Side-chain swaps in a minibinder against 2-dehydropantoate 2-reductase

A surface that mixes greasy and charged side chains asks a binder to bury the first kind without stranding the second. The site studied here, on 2-dehydropantoate 2-reductase from a Synergistaceae bacterium, posed this problem to a helical minibinder of 72 residues. Binding was never measured, and every structure and outcome below came from computational prediction.

Target sequence: MEDFFLRTGIEYDIPEDMITSLWKKFMMNTGLNQTSAILGFTYGMMQRSPSARALMRSAMEEAAAAAGAEGISLGTREIDDCFRIMDMLGAEGKTSMLQDIEARRLTEVEAFAGTVVDIADRHGLAVPVNRTYLRQIRAMEESF

Starting binder sequence: MEPPDDSPVGKAMYRSFRERIRRRIDELRRSGEDETAERYQRFLDTVERGLEEGRDPRKVYAAMLKFDLAHF

Here is the predicted structure of the unmutated complex.
Amino acid sequence: MEDFFLRTGIEYDIPEDMITSLWKKFMMNTGLNQTSAILGFTYGMMQRSPSARALMRSAMEEAAAAAGAEGISLGTREIDDCFRIMDMLGAEGKTSMLQDIEARRLTEVEAFAGTVVDIADRHGLAVPVNRTYLRQIRAMEESF
Amino acid sequence: MEPPDDSPVGKAMYRSFRERIRRRIDELRRSGEDETAERYQRFLDTVERGLEEGRDPRKVYAAMLKFDLAHF
């Protein structure tokens, strides 16, 4: 639980591609966390729904395009890795964003979809899925 | 405290990490796992202190990624 913390301090060696790994994690959050929160889906429901998976992919493709505009290469391999990770998660689990919604807490939508939209606006990119997610989740938050 | 702006997503991911680890600390305390909660709190304090002292933000991001491997 965590031996990781016994080795920590922040003296850990930096992975060669740490910036790309950070963007990949960000991309997964934009797809998985936000889609699951809007749908009210556990990981198992996300795993079993072709339509939910398609939404997740669409959101991640926009994050990947935003990464590309910032000089970070995220392609099909990185997106497919995110699905492999999700497919290994316990079926009854819920993202932290879905947990926020259920608790009627403000979510991290500004950090995720908000950031995608901000990058896209600076670069003239269209990110309609994340812009819609931003609006949808904000609307949910306003009802709390 | 926020990391330096050398990655446009770094601030976003740090805020997300901080919120999740704080929530985990609260859960651990509610279940009576105070020693584990204190270790998590010290980890968070160490990360925040490093940022205040101007440490390389990439080391902060690496620590966050290692902590956050299976959390979404």
């Amino acid at each position: 639980m965590e031996d990781f913390f016994l080795r920590t301090g922040i003296e850990y060696d930096i992975p060669e591609d740490m910036i790309t790994s950070l963007w990949k994690k960000f991309m997964m959050n934009t797809g998985l966390n936000q889609t699951s929160a809007i749908l009210g889906f556990t990981y198992g429901m996300m795993q079993r729904s072709p339509s939910a998976r398609a939404l997740m992919r669409s959101a991640m493709e926009e994050a990947a395009a935003a990464a590309g505009a910032e000089g970070i290469s995220l392609g099909t391999r990185e997106i497919d890795d995110c699905f492999r990770i999700m497919d290994m998660l316990g079926a009854e689990g819920k993202t932290s964003m879905l947990q926020d919604i259920e608790a009627r807490r403000l979510t991290e939508v500004e950090a995720f979809a908000g950031t995608v939209v901000d990058i896209a606006d600076r670069h003239g990119l269209a990110v309609p899925v994340n812009r819609t997610y931003l609006r949808q989740i904000r609307a949910m938050e306003e009802s709390f | 405290m926020e990391p330096p702006d050398d990655s446009p997503v770094g601030k976003a991911m740090y805020r997300s990490f901080r919120e999740r680890i704080r929530r985990r600390i609260d859960e651990l305390r509610r279940s009576g796992e105070d020693e584990t909660a204190e270790r998590y709190q010290r980890f968070l304090d160490t990360v925040e202190r490093g940022l205040e002292e101007g440490r390389d933000p990439r080391k902060v991001y690496a620590a966050m990624l290692k902590f956050d491997l299976a959390h979404f």

At the start, the binder's first helix laid V9 and M13 against a hydrophobic patch around target L22 and F26, then ran past target D100, R105 and E108, where opposite charges lay close together. The second helix touched target F5, and the third ran along target I10, I14, M18 and K25. Each mutant was made from the running best and compared with it.

The first mutant swapped E to H at position 19, in the first helix, where the glutamate had only grazed target E108. Predicted binding was stronger, and this became the running best. The histidine lay against E108 and hydrogen-bonded to both it and target D100, although binder S16 lost its own bond to E108. Replacing a negative charge with a hydrogen-bond donor probably suited this acidic spot.

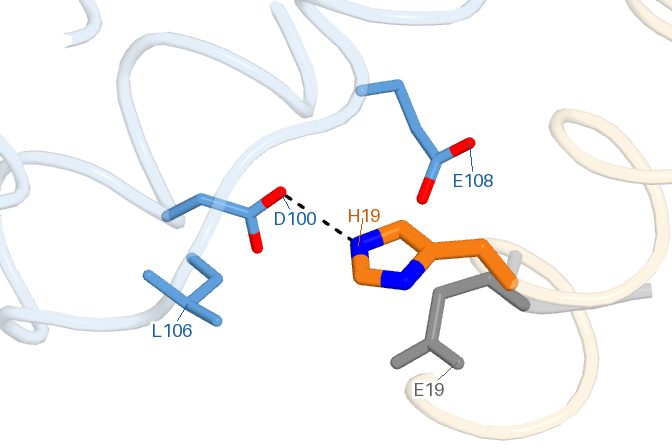
E to H at position 19 beside target D100, L106 and E108, with the old side chain in gray, the new one in orange and target residues in blue. Here and below, any dashes link polar atoms that lie close in one sampled model; the text follows the consensus of the predictions, so the two can differ.

The next mutant combined V to E at position 9 with K to R at position 59. The valine had nestled against target L22, W23 and F26, and the lysine, in the third helix, against target I14. The result was a large predicted loss, and both swaps were dropped. The complex could not be placed reliably, leaving no new contacts to interpret. Burying a carboxylate among hydrophobic residues was the likelier cause, though the pairing did not prove it.

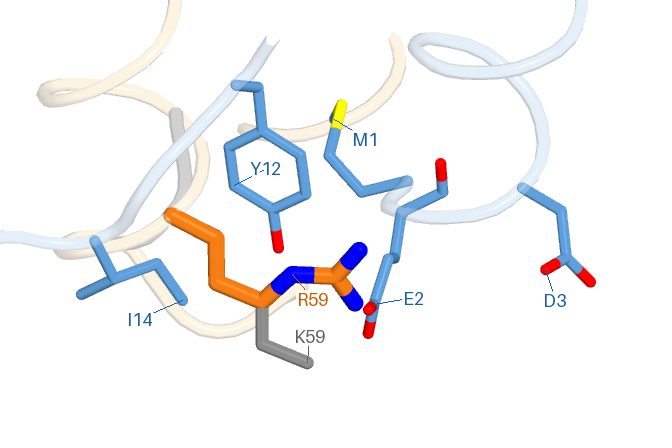
K to R at position 59, with the mutant overlaid on the earlier design's pose, near target M1, E2, D3, Y12 and I14.

In the third helix, A to L at position 63 enlarged a residue that had no consistent target contact in the running best. Predicted binding was essentially unchanged, so the alanine stayed. The leucine reached target G9, but binder R58 and Y61 lost touch with target M18, and binder D68 lost its salt bridge to target K25. These changes may have offset one another.

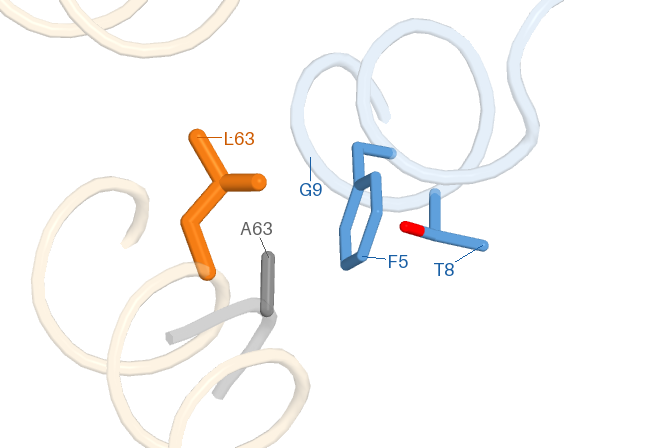
A to L at position 63, near target F5, T8 and G9.

A to V at position 63 put a smaller, branched side chain in place of the same alanine. This too made no appreciable difference to predicted binding and was set aside. The valine found no lasting partner, suggesting that extra hydrophobic bulk had little to offer here.

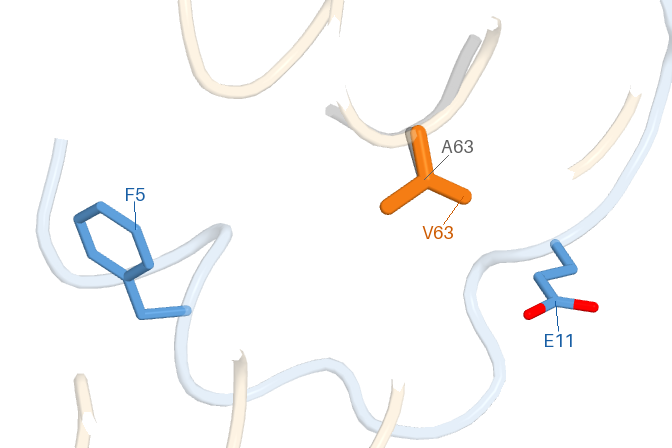
A to V at position 63, near target F5 and E11.

Back in the first helix, A to H at position 12 replaced a methyl group that had rested on target A111. The swap was predicted to impair binding and was not kept. The histidine still touched A111 and added packing and a hydrogen bond with target T115, but binder P8 came away from target I119. The ring may have propped apart surfaces that alanine allowed to meet.

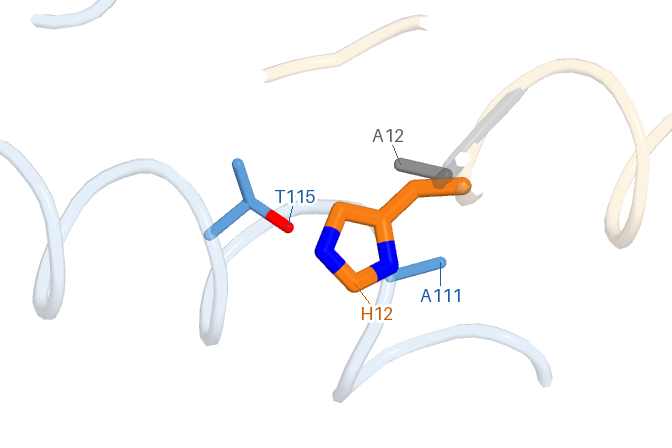
A to H at position 12, beside target A111 and T115.

F to V at position 43, in the second helix, removed a ring that had leaned on target F5. The mutant was expected to bind about as well as the running best, which was retained. The valine touched target L6 instead, so the contact between the two rings appeared dispensable.

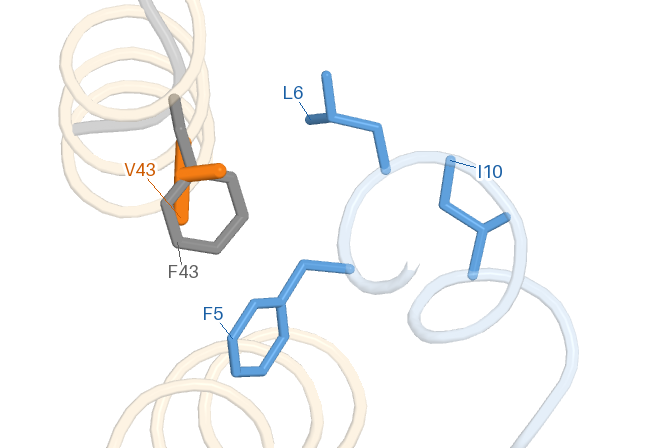
F to V at position 43, near target F5, L6 and I10.

Another mutant joined R to V at position 23 with K to A at position 66. The arginine, in the first helix, had formed a salt bridge with target D100 and touched target Q99, but also pressed against the similarly charged target R105. The lysine, in the third helix, had touched target D13. The pair gave a predicted gain and was carried forward. V23 packed against R105, A66 just brushed target E11, and binder A12 reached target F26. Near the binder's C-terminus, D68 and H71 lost backbone hydrogen bonds with target K25, and F72 left target I85. Relief of repulsion at R105 may have outweighed the lost salt bridge, but neither swap was tested alone.

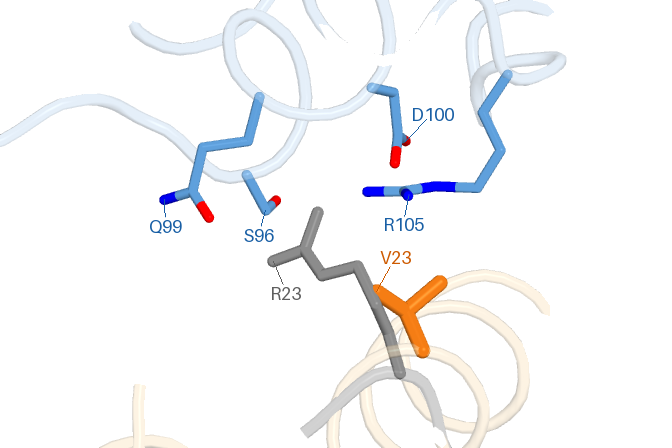
R to V at position 23, among target S96, Q99, D100 and R105.

Late in the third helix, L to N at position 69 replaced a leucine with no regular partner on the target. The mutant was expected to be a stronger binder and took over as the running best. The asparagine hydrogen-bonded to target K25. An amide can accept a bond from a lysine, as leucine cannot, which plausibly explained the gain.

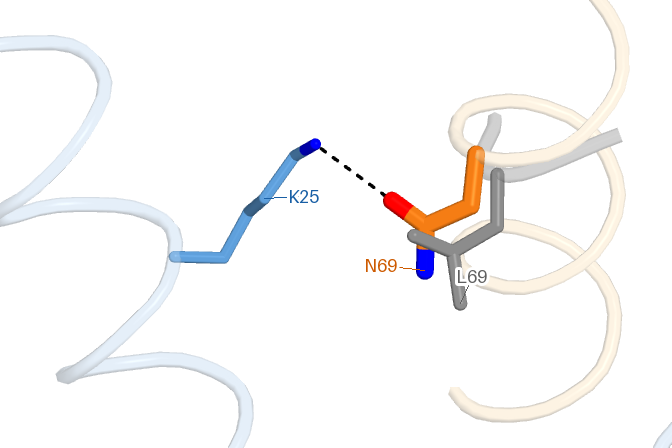
L to N at position 69, beside target K25.

F to L at position 43 returned to the phenylalanine, which by then touched target F5, T8 and I10. Predicted binding held level, and the swap was not adopted. The leucine only skimmed target M1 and F5, while binder F72 picked up target M28. As with valine, giving up the ring seemed to cost little.

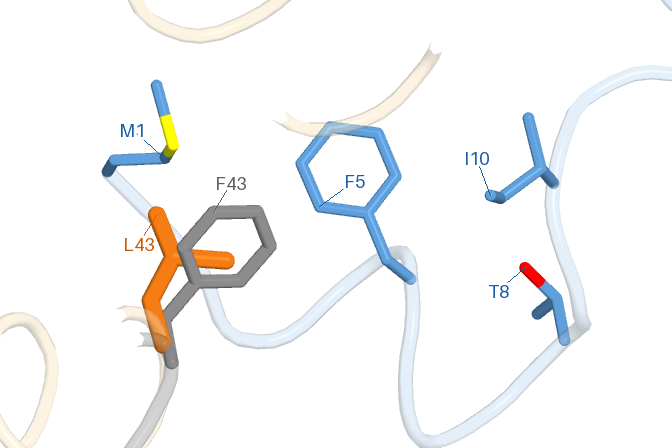
F to L at position 43, near target M1, F5, T8 and I10.

In the loop before the first helix, S to L at position 7 changed a residue that had no persistent hold on the target. There was neither a predicted gain nor a loss, and serine remained. The leucine did meet target I19, but this added contact on a loop was apparently worth little.

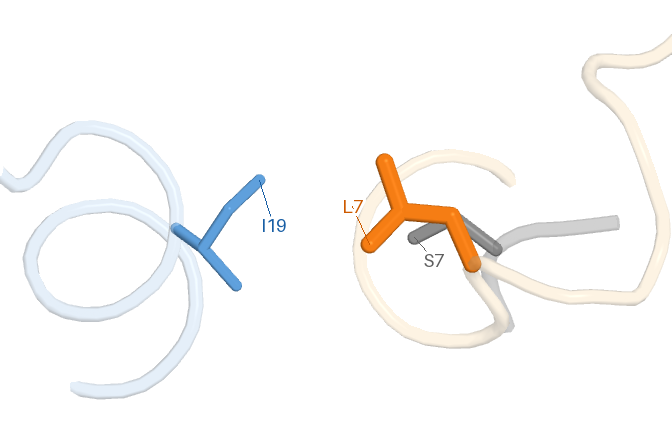
S to L at position 7, beside target I19.

V to T at position 9 was then paired with F to Y at position 43, placing hydroxyl groups where the valine had met target L22, W23 and F26 and the phenylalanine had met target F5, T8 and I10. Predicted binding was much weaker, and the mutant was discarded. T9 kept W23 and F26 but lost L22, the tyrosine kept only T8, and binder A12 lost target T115. Since position 43 had tolerated smaller residues, a polar group in the patch around position 9 was the natural suspect, although the tyrosine could also have been responsible.

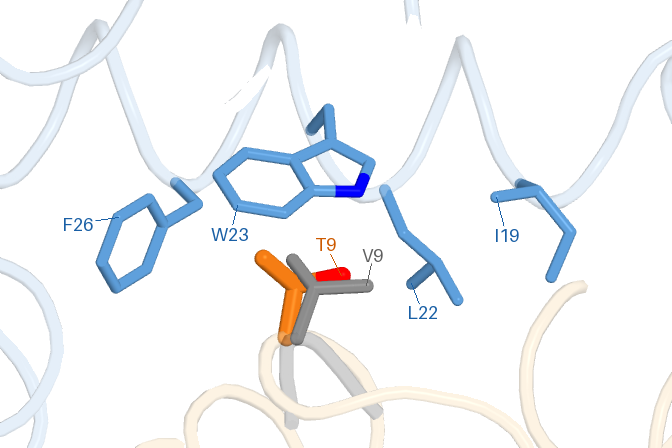
V to T at position 9, facing target I19, L22, W23 and F26.

V to I at position 9 added one carbon to the side chain facing target L22, W23 and F26. The effect on predicted binding was negligible, so valine was retained. Isoleucine kept all these partners. Farther along the helix, the hydrogen bond to target E108 passed from binder H19 to S16, while H19 touched target T107 and binder R20 touched E108. The patch seemed to accept either branched hydrocarbon.

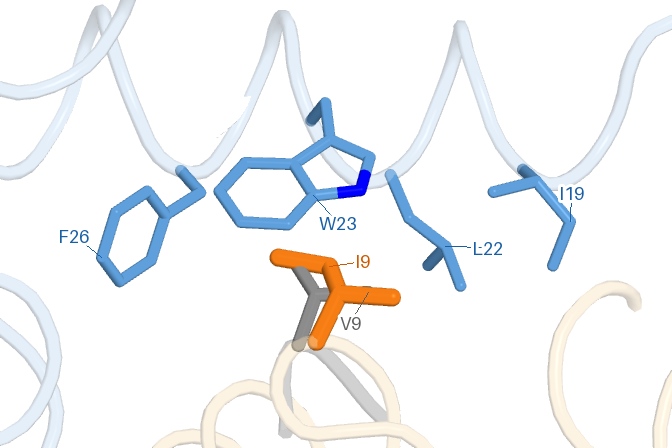
V to I at position 9, facing target I19, L22, W23 and F26.

L to F at position 65 altered a third-helix residue that had fitted against target M18, L22 and K25. This brought a predicted loss, and leucine stayed. The phenylalanine touched only K25. Although both residues are hydrophobic, the flat, rigid ring probably could not settle where the leucine had.

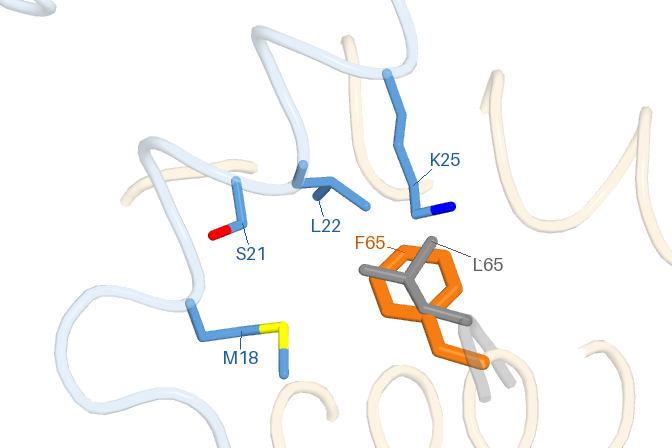
L to F at position 65, near target M18, S21, L22 and K25.

H to K at position 19 came together with A to F at position 62. The histidine had hydrogen-bonded to target D100 and E108 and touched target R105, while the alanine, in the third helix, had sat against target Y12 and I14. The mutant was expected to be a weaker binder and was passed over. K19 made a salt bridge with D100 and a hydrogen bond to the backbone of target L106, but brought positive charge near R105. F62 met I14 and target M18. The binder shifted, bringing its F17 onto target L22 and K25, while its A12 left target F26 and T115 and its R20 left target S96. Repulsion, crowding or both could have been the cause.

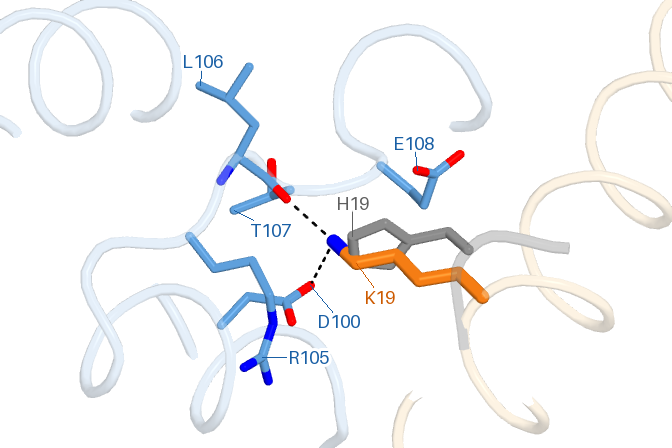
H to K at position 19, among target D100, R105, L106, T107 and E108.

A further mutant carried R to N at position 15 and A to K at position 62. The arginine, in the first helix, had lightly touched target E108, E110 and A111, and the alanine had rested on target Y12 and I14. The combination was predicted to impair binding severely and was abandoned. N15 held no stable contact, K62 touched target M18 in place of the alanine's partners, and binder D68 packed against target K25. The binder had shifted again, as it had with phenylalanine at 62, which suggested limited room there without clearing the swap at 15.

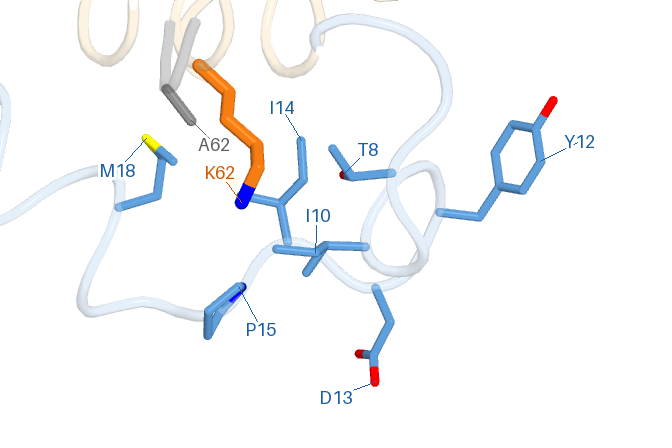
A to K at position 62, near target T8, I10, Y12, D13, I14, P15 and M18.

P to I at position 4 was combined with R to Q at position 15. The proline, in the opening loop, had lacked a firm target contact, and the arginine had skirted target E108, E110 and A111. Together they were predicted to improve binding, and both entered the running best. I4 packed against target M18, while Q15 only grazed A111. Binder S16 took over the hydrogen bond to E108 from H19, and binder R20 gained packing on E108 and a hydrogen bond to target N29. Covering the hydrophobic methionine may have helped, but the credit could not be divided between the swaps.

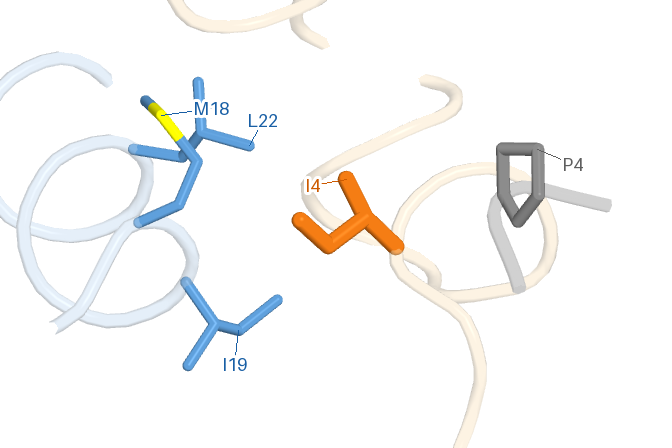
P to I at position 4, near target M18, I19 and L22.

K to R at position 59 was also made alone, replacing a lysine that lay along target M1, Y12 and I14. Predicted binding stayed much the same, and lysine was kept. The arginine hydrogen-bonded to Y12 and still touched I14, but both it and binder V60 lost M1. This neutral result, though from a later design, pointed to glutamate at position 9 as the source of the earlier large predicted loss.

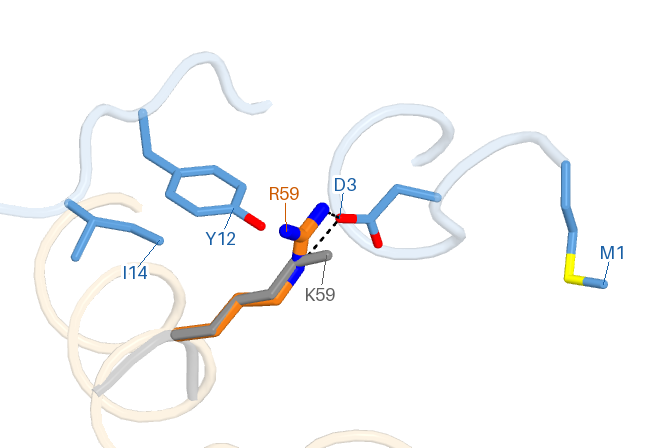
K to R at position 59, near target M1, D3, Y12 and I14.

The best design overall carried I4, Q15, H19, V23, A66 and N69 in place of the starting residues. It showed a large predicted gain over the start, and its interface was modelled with confidence.

Final binder sequence: MEPIDDSPVGKAMYQSFRHRIRVRIDELRRSGEDETAERYQRFLDTVERGLEEGRDPRKVYAAMLAFDNAHF

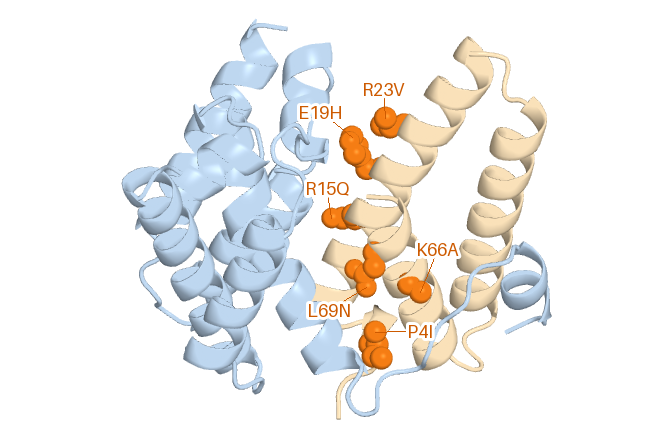
The final complex, with the target in pale blue, the binder in pale orange and side chains that differ from the start as orange spheres.

Taken together, the predictions favored a closely fitted hydrophobic core against target M18, L22, W23 and F26. On the binder, this meant valine or isoleucine at 9, methionine at 13 (never varied), leucine at 65 and, on the evidence of a paired swap, isoleucine at 4. Alanine suited position 12 and probably 62, where the surfaces came close. Around target D100, R105 and E108, the favored arrangement was histidine at binder position 19 and an uncharged residue at 23, supported by the unchanged S16 and R20, while target K25 was served by asparagine at binder position 69. Binder positions 7, 43, 59 and 63 tolerated the single swaps tried without benefiting from them. The predictions argued against a ring at 12 or 65 and, less directly because the swaps were paired, against a polar or charged group at 9, bulk at 62 and positive charge beside target R105.